Reshaping a nanobody against ribosomal protein bS16

A protein surface rich in glutamate poses a chemical problem: its carboxylates are well served by water, and a binder that covers them must offer hydrogen bonds or positive charge in exchange. The site here, on small ribosomal subunit protein bS16 from Planctomycetota, combines such acidic side chains with a short strand and a few nonpolar residues. The binder is a nanobody of 125 residues. All structures and binding effects described here are predicted by computation, and none has been measured.

Target sequence: MVRLRFKRFGRTHKPFYRLCAIDQRAPRDGAAIEELGWYDPTQQDPEKQTSLDVERIRHWVGTGAQPSETVSDLLVREGVLDKKTRKLVKG

Starting nanobody: QVQLVESGGGSVQAGGSLRLSCAASGSTESIYAMGWFRQAPGKEREGVAALKPKSGKTYYADSVKGRFTVSLDNAKNTVYLQMNSLKPEDTALYYCAARTRTGGDLLDPRPYNYWGQGTQVTVSA

Predicted structure:
């Protein structure tokens, strides 16, 4: 099973997250299957706050990957997932 | 996979108008933004106008504000660039582009991963 999770890095006062596709069966420290973008919650400008590969994210979700709650919240905010269903927004 | 086909280029005298079209096909639901870029001989490719299909929000280079309008026809999956009050300095090869990655400056060509073949616009004095 593939999950979509944030991996945190950056300094204590400057959190920065990478959005990753991760095999649930892989070791906790294992490499991600694919890096799908990043999220900087300290940025006030929405255009500088995130960089998300929508095409690849839609691929993983469409094949059954499960986003974590925090990833799901971001994907709803960015219009990739429907707020009510938490499923892919249709084109 | 997204395919982009431009049309509408040509020659016009200064002060004239042209409308460029860009038809998008394929997996268009993954598109975060579409933009128009241009490249004159000996210069770097530069952003002209962009829009986000989902919100309708538009973005313009300062050099074209008030003269160019970017718009989207969702029914035809087609983006337009209406170019009015054209100047010789607008002469360039114009490209339609799409990006599936969010964030950043929408007039920056680097995050754009799908490109058309370009259509020539020539503005004579």
């Amino acid at each position: 099973m593939v999950r979509l999770r944030f991996k945190r890095f950056g300094r204590t006062h400057k959190p920065f997250y990478r959005l990753c596709a991760i095999d649930q069966r892989a070791p906790r420290d294992g490499a991600a299957i694919e890096e799908l973008g990043w999220y900087d919650p300290t940025q006030q400008d929405p255009e500088k706050q995130t960089s998300l590969d929508v095409e690849r994210i839609r691929h993983w979700v469409g094949t059954g990957a499960q986003p974590s709650e925090t990833v799901s919240d971001l994907l709803v905010r960015e219009g990739v997932l429907d707020k009510k269903t938490r499923k892919l927004v249709k084109g | 996979q997204v395919q982009l086909v431009e049309s509408g280029g040509g020659s016009v005298q200064a002060g004239g108008s042209l409308r460029l079209s860009c038809a998008a096909s394929g997996s268009t639901e993954s598109i975060y933004a579409m933009g128009w870029f241009r490249q004159a001989p000996g210069k770097e490719r530069e952003g002209v106008a962009a829009l986000k299909p989902k919100s309708g929000k538009t973005y313009y280079a300062d050099s074209v504000k008030g003269r160019f309008t970017v718009s989207l026809d969702n029914a035809k999956n087609t983006v337009y660039l209406q170019m009015n009050s054209l100047k010789p300095e607008d002469t360039a090869l114009y490209y339609c582009a799409a990006r599936t990655r969010t964030g950043g400056d929408l007039l920056d060509p680097r995050p754009y991963n799908y490109w058309g073949q370009g259509t020539q616009v020539t503005v004579s004095a």

Residues are numbered sequentially along each chain, without an antibody numbering scheme. In the starting model, the binder's CDR3 loop makes backbone hydrogen bonds from Thr100, Thr102 and Gly104 to the target's Val54, Leu52 and Glu47, respectively, while its Arg101 bonds to Ser51. The binder's Tyr32 and Lys52 also engage Glu47, its Gln1, Ser30 and Tyr114 meet Glu55, and its Glu29 rests against Arg58. Each step mutates the current lead, meaning the best design so far, and is judged against it.

Step 1 places p.Thr102Gln in the binder, which is likely a far poorer binder than the current lead. Thr102, in CDR3, hydrogen bonds to the main chain of the target's Leu52. With glutamine there, no reliable bound arrangement emerges. A longer side chain plausibly fits badly where the two backbones run so close. The mutation is dropped.

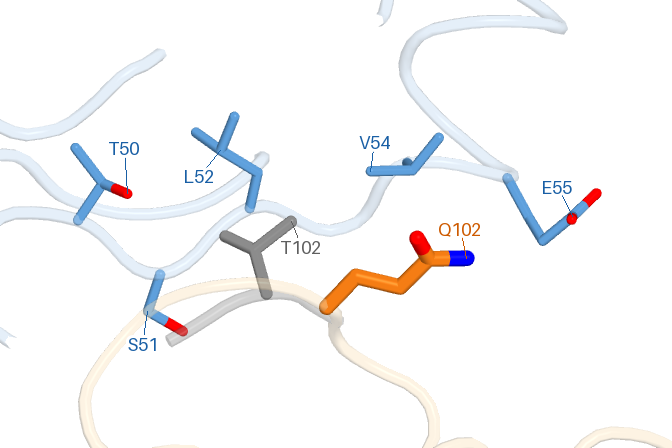
The p.Thr102Gln site near target Thr50, Ser51 and Leu52, with the old side chain gray, the new one orange and target residues blue. Here and below, any dashes link polar atoms that lie close in one sampled model; only those that persist from model to model count as bonds in the text.

Once p.Thr100Arg is in the sequence at step 2, predicted affinity is much lower. Thr100 of CDR3 pairs its backbone with the target's Val54 and lies against Glu55. Arginine might seem a natural partner for that glutamate, yet the variant cannot be placed with confidence. Its bulk may outweigh any benefit of its charge, and threonine stays.

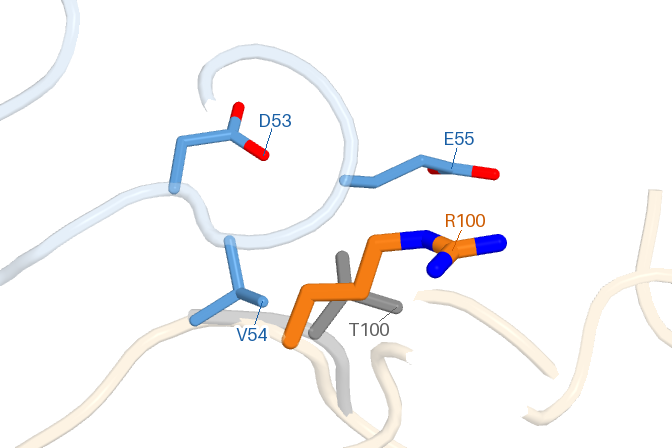
The p.Thr100Arg variant laid onto the lead's pose, beside target Asp53, Val54 and Glu55.

As a variant of the current lead, p.Tyr59Phe in step 3 is predicted to bind about equally well. Neither residue makes a lasting target contact from this CDR2 position, so removing the hydroxyl appears to cost little in this background. The lead keeps its tyrosine.

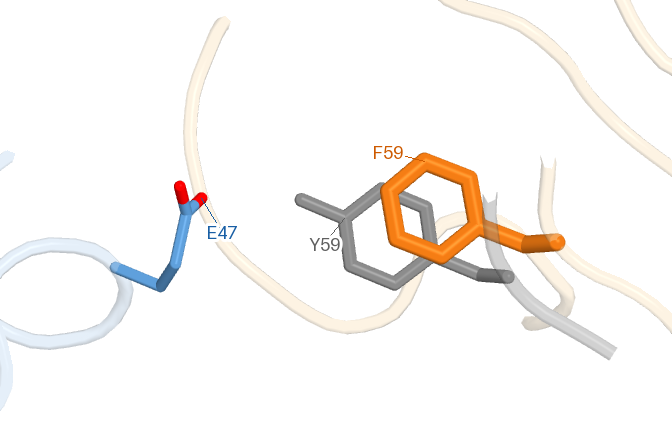
The p.Tyr59Phe site with target Glu47.

As a result of p.Lys54Tyr in step 4, predicted affinity increases. The binder's Lys54, in CDR2, only grazes the target's Gly79, whereas tyrosine settles against both Gly79 and Val89. A flat ring probably suits this patch better than a flexible charged chain, since glycine has no side chain to keep it away and valine offers a nonpolar surface.

Elsewhere, the binder's Tyr32 gains a hydrogen bond to Glu78 and its Thr102 gains one to Thr50. Tyr114 no longer lies against Glu55 but keeps its hydrogen bond. This variant becomes the current lead, and in its model Tyr59 hydrogen bonds to the target's Glu47.

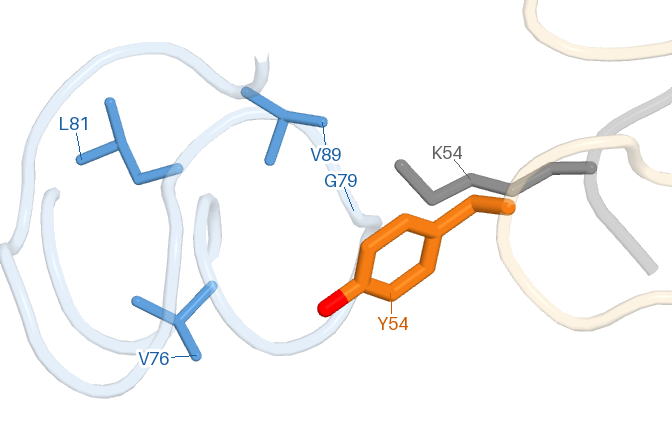
The p.Lys54Tyr site with target Val76, Gly79, Leu81 and Val89.

Against the target, the p.Ser30Gly/p.Tyr59His form of step 5 is expected to perform far worse than the current lead. Ser30 in CDR1 rests against the target's Glu55, while glycine merely brushes Val54, Glu55 and Arg58. The shorter His59 loses tyrosine's bond to Glu47. The binder's Tyr32 picks up contact with Val54 but gives up its bond to Glu78, and both the Lys52 salt bridge to Glu47 and the Glu29 contact with Arg58 disappear. Either mutation could drive this broad loosening, and neither is kept.

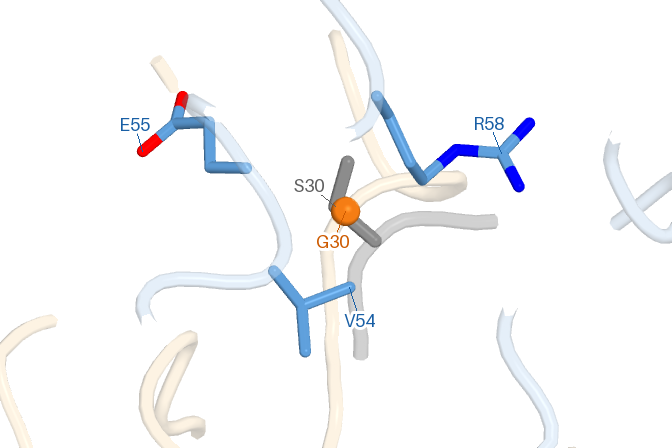
The p.Ser30Gly site with target Val54, Glu55 and Arg58.

Step 6 assesses p.Tyr32Arg/p.Thr100Val, and the binder is predicted to underperform the current lead by a wide margin. Arg32, in CDR1, lies against the target's Val54 but does not replace tyrosine's hydrogen bond to Glu78. Val100, similar in shape to threonine, preserves the contacts with Val54 and Glu55. The binder's Thr102 gains a backbone bond to Ser51 but loses its bond to Thr50, Arg101 lets go of the Ser51 backbone, and Tyr54 leaves Val89. The contacts cast more suspicion on position 32, though the pairing prevents a verdict. Both mutations are discarded.

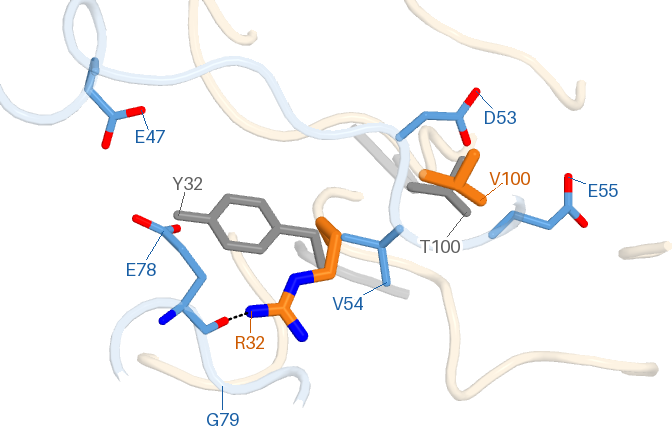
The p.Tyr32Arg/p.Thr100Val sites with target residues including Val54, Glu55 and Glu78.

With p.Pro53Leu/p.Thr102Ser, step 7 gives what is likely a poorer binder than the current lead. Position 53 in CDR2 has no regular target contact with either residue. Ser102 retains the hydrogen bonds to the target's Leu52 backbone, but loses the packing against Leu52 and the bond to Thr50. The binder's Tyr54 shifts from Val89 toward Glu78, and Arg101 loses its bond to the Ser51 backbone. Threonine's methyl group may help seat the loop, although replacing proline could also matter. The lead is unchanged.

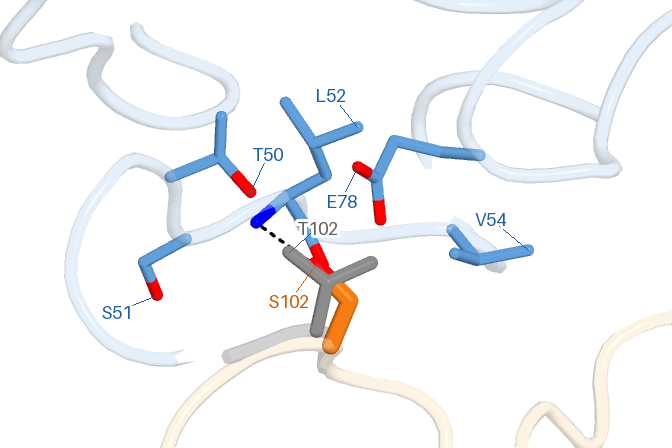
The p.Thr102Ser site with target residues including Thr50, Ser51 and Leu52.

Once p.Ser30Met/p.Tyr114Lys is introduced in step 8, affinity is expected to be far lower. Both original residues contact the target's Glu55, Ser30 by packing and Tyr114 by a hydrogen bond from CDR3. The variant yields no trustworthy complex, so its contacts cannot be read. Methionine may crowd the site, or lysine may be a poor substitute for the ring despite its complementary charge. Neither is retained.

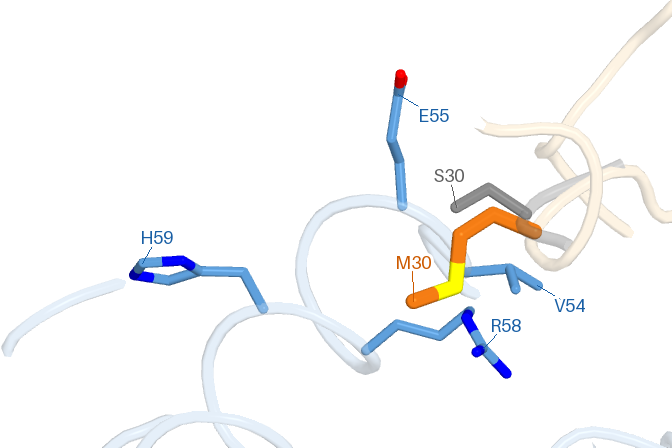
The p.Ser30Met site, with the variant laid onto the lead's pose, near target Val54, Glu55, Arg58 and His59.

As a variant of the current lead, p.Ser27Arg/p.Leu106Trp in step 9 is a stronger predicted binder. Position 27 in CDR1 makes no persistent target contact before or after. Leu106 in CDR3 makes none either, but tryptophan reaches the target's Glu47, lying against it and forming a hydrogen bond. Indole suits a glutamate because its ring can cover the carbon chain while its NH donates a hydrogen bond.

The binder's Tyr59 now also presses against Glu47, and its Tyr32 against Val54 and Glu78. Trp106 is the more visible explanation, but Arg27 could contribute longer-range attraction, and neither is tested alone. Both pass into the new lead.

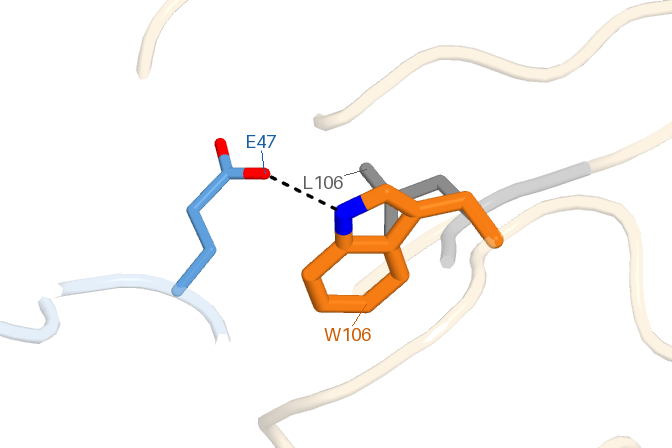
The p.Leu106Trp site with target Glu47.

With p.Ser55Thr/p.Leu107Met in step 10, predicted affinity holds about level. The binder's positions 55 in CDR2 and 107 in CDR3 form no stable target contacts in either version, which fits the neutral result of these conservative changes. They are not carried forward.

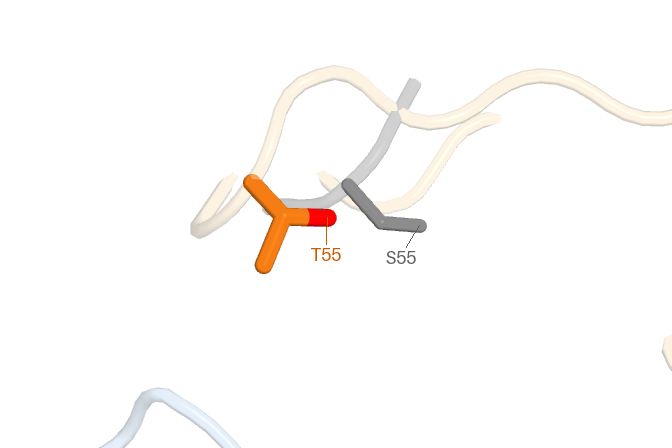
The p.Ser55Thr site, with no target residue close enough to be drawn.

Against the target, the p.Lys52Gln form of step 11 is predicted to perform much worse than the current lead. The binder's Lys52, in CDR2, forms a salt bridge with the target's Glu47. Glutamine can donate hydrogen bonds but is shorter and uncharged, and the variant finds no convincing binding position. This single mutation suggests that Glu47 needs a positive partner within reach, so lysine stays.

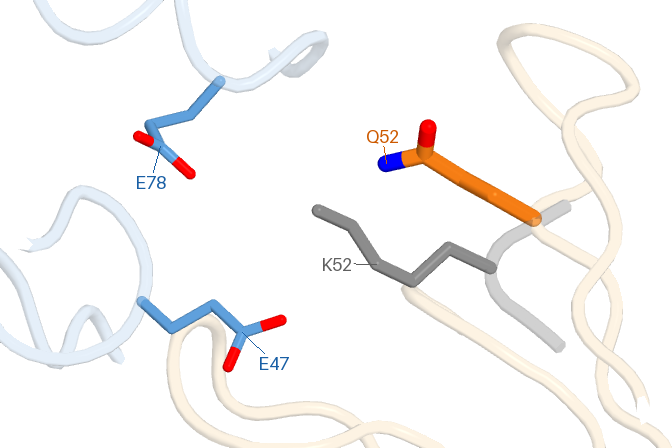
The p.Lys52Gln site with target Glu47 and Glu78.

Step 12 assesses p.Tyr59His/p.Tyr114Asp, and the computed binding falls far short of the current lead's. His59 loses both the hydrogen bond and the packing that tyrosine provides at the target's Glu47. Asp114 loses the bond to Glu55 and may bring charge repulsion as well. The binder's Arg27 forms a new salt bridge to Glu55, while its Tyr32 loses packing against Glu78. The new bridge apparently cannot make up for the losses, and the pair is set aside.

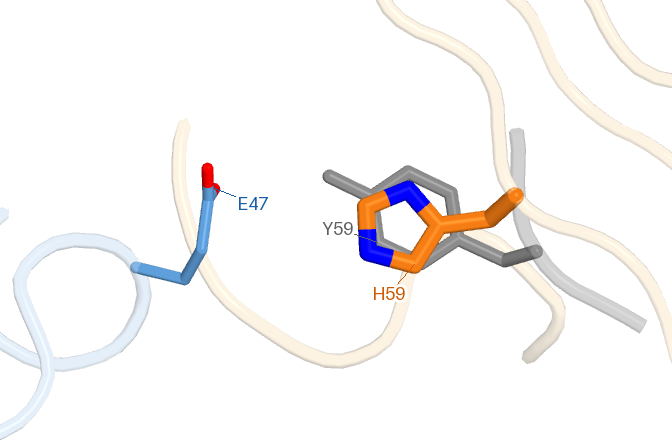
The p.Tyr59His site with target Glu47.

Step 13 puts p.Ser30Pro/p.Tyr32Thr in the binder, likely making it far weaker than the current lead. In the lead, Ser30 meets the target's Glu55, while Tyr32 spans Val54 and Glu78 and hydrogen bonds to the latter. No dependable complex is obtained for the variant. Proline may distort CDR1, and threonine is probably too short to span the same residues, but their effects cannot be separated. Both are dropped.

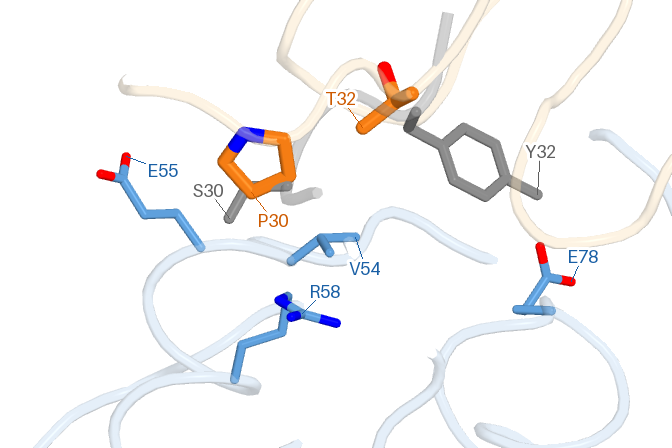
The p.Ser30Pro/p.Tyr32Thr sites with target Val54, Glu55, Arg58 and Glu78.

Once p.Ser55Thr alone is in the sequence at step 14, predicted affinity is essentially unchanged. This binder position again stays clear of the target. The binder's Tyr32 gains a bond to the Glu78 backbone and its Tyr114 loses the bond to Glu55, changes that may offset each other. Serine remains.

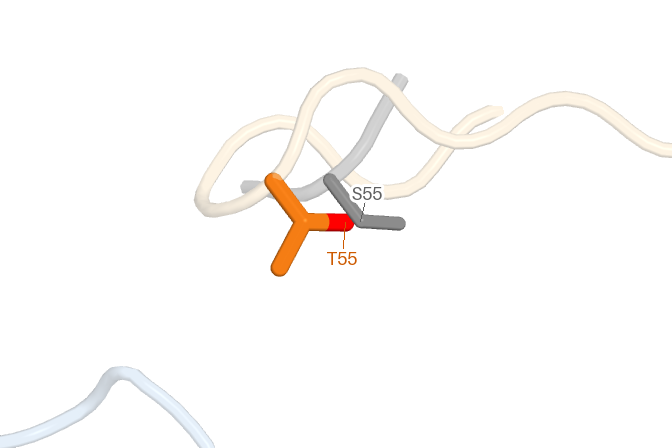
The p.Ser55Thr site, shown without target residues because none is near enough.

As a variant of the current lead, p.Thr102Ile in step 15 is a much weaker predicted binder. Thr102 bonds to the target's Thr50 and to the Leu52 backbone, and also nestles against Leu52. Isoleucine keeps the branched shape but adds bulk and lacks the hydroxyl, and its complex cannot be modelled reliably. Taken with glutamine and serine, this suggests a snug site fitted to both threonine's hydroxyl and its methyl group. Threonine stays.

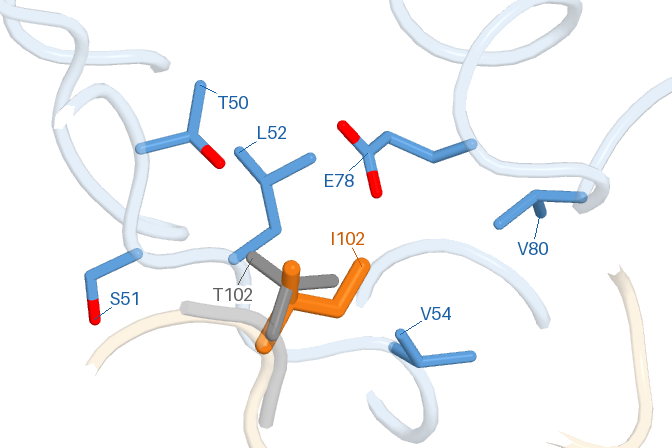
The p.Thr102Ile site with target residues including Thr50, Leu52, Val54 and Val80.

As a result of p.Thr100His/p.Gly103Asn in step 16, predicted affinity drops sharply. Thr100 sits against the target's Val54 and Glu55, while Gly103 in CDR3 only skims Glu47 and Thr50. The variant has no well-defined bound position. Histidine may be too large, as arginine seems to be, or asparagine may hinder a turn that glycine permits. Neither is adopted.

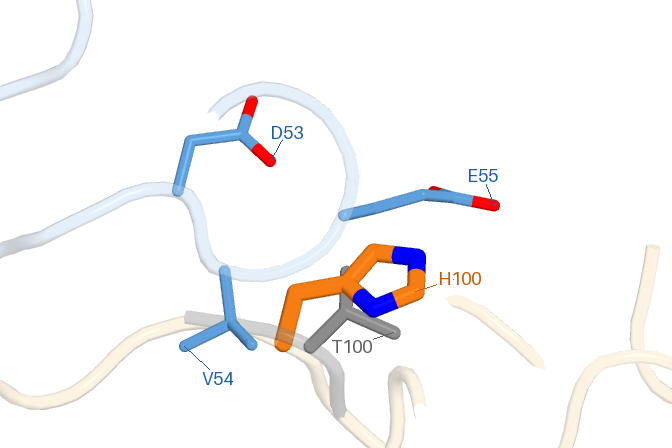
The p.Thr100His site, with the variant laid onto the lead's pose, beside target Asp53, Val54 and Glu55.

The best design overall is the lead from step 9, carrying p.Ser27Arg/p.Lys54Tyr/p.Leu106Trp. It is predicted to bind far better than the starting nanobody, and its modelled interface is moderately confident. That model also shows salt bridges from the binder's Lys57 to Glu47 and from its Arg101 to Asp53.

Final sequence: QVQLVESGGGSVQAGGSLRLSCAASGRTESIYAMGWFRQAPGKEREGVAALKPYSGKTYYADSVKGRFTVSLDNAKNTVYLQMNSLKPEDTALYYCAARTRTGGDWLDPRPYNYWGQGTQVTVSA

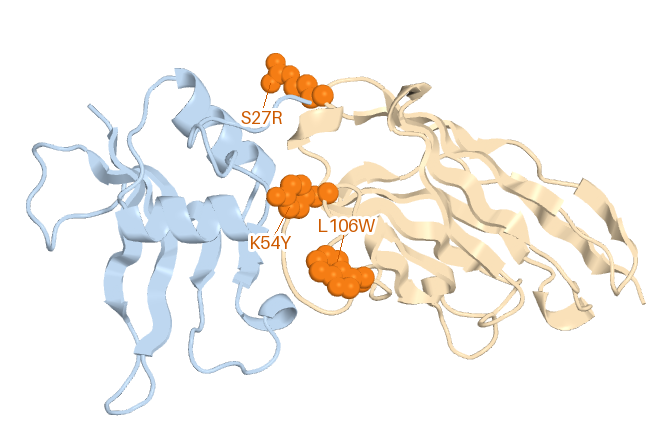
The whole final complex, with the target pale blue, the binder pale orange and side chains that differ from the start as orange spheres.

For this target, the predictions favor a CDR3 that lies closely along the stretch from Thr50 to Val54, with compact threonines at binder positions 100 and 102, Arg101 between them and glycines following. They favor surrounding the target's Glu47 with positive charge, notably Lys52, and with aromatic hydrogen bond donors at positions 59 and 106. Tyrosine at binder position 54 suits the surface at Gly79, and tyrosine at 32 bridges Val54 and Glu78. Near the target's Glu55, the preferred designs retain Ser30 and Tyr114, although these two and Tyr32 are only ever changed in pairs of mutations.

The predictions argue against enlarging positions 100 or 102, removing the charge at 52, or assuming that a basic residue will help simply because a glutamate is nearby. Conservative changes away from the contact surface make little predicted difference. The designs they favor keep the backbone pairing intact and add aromatic contacts around it.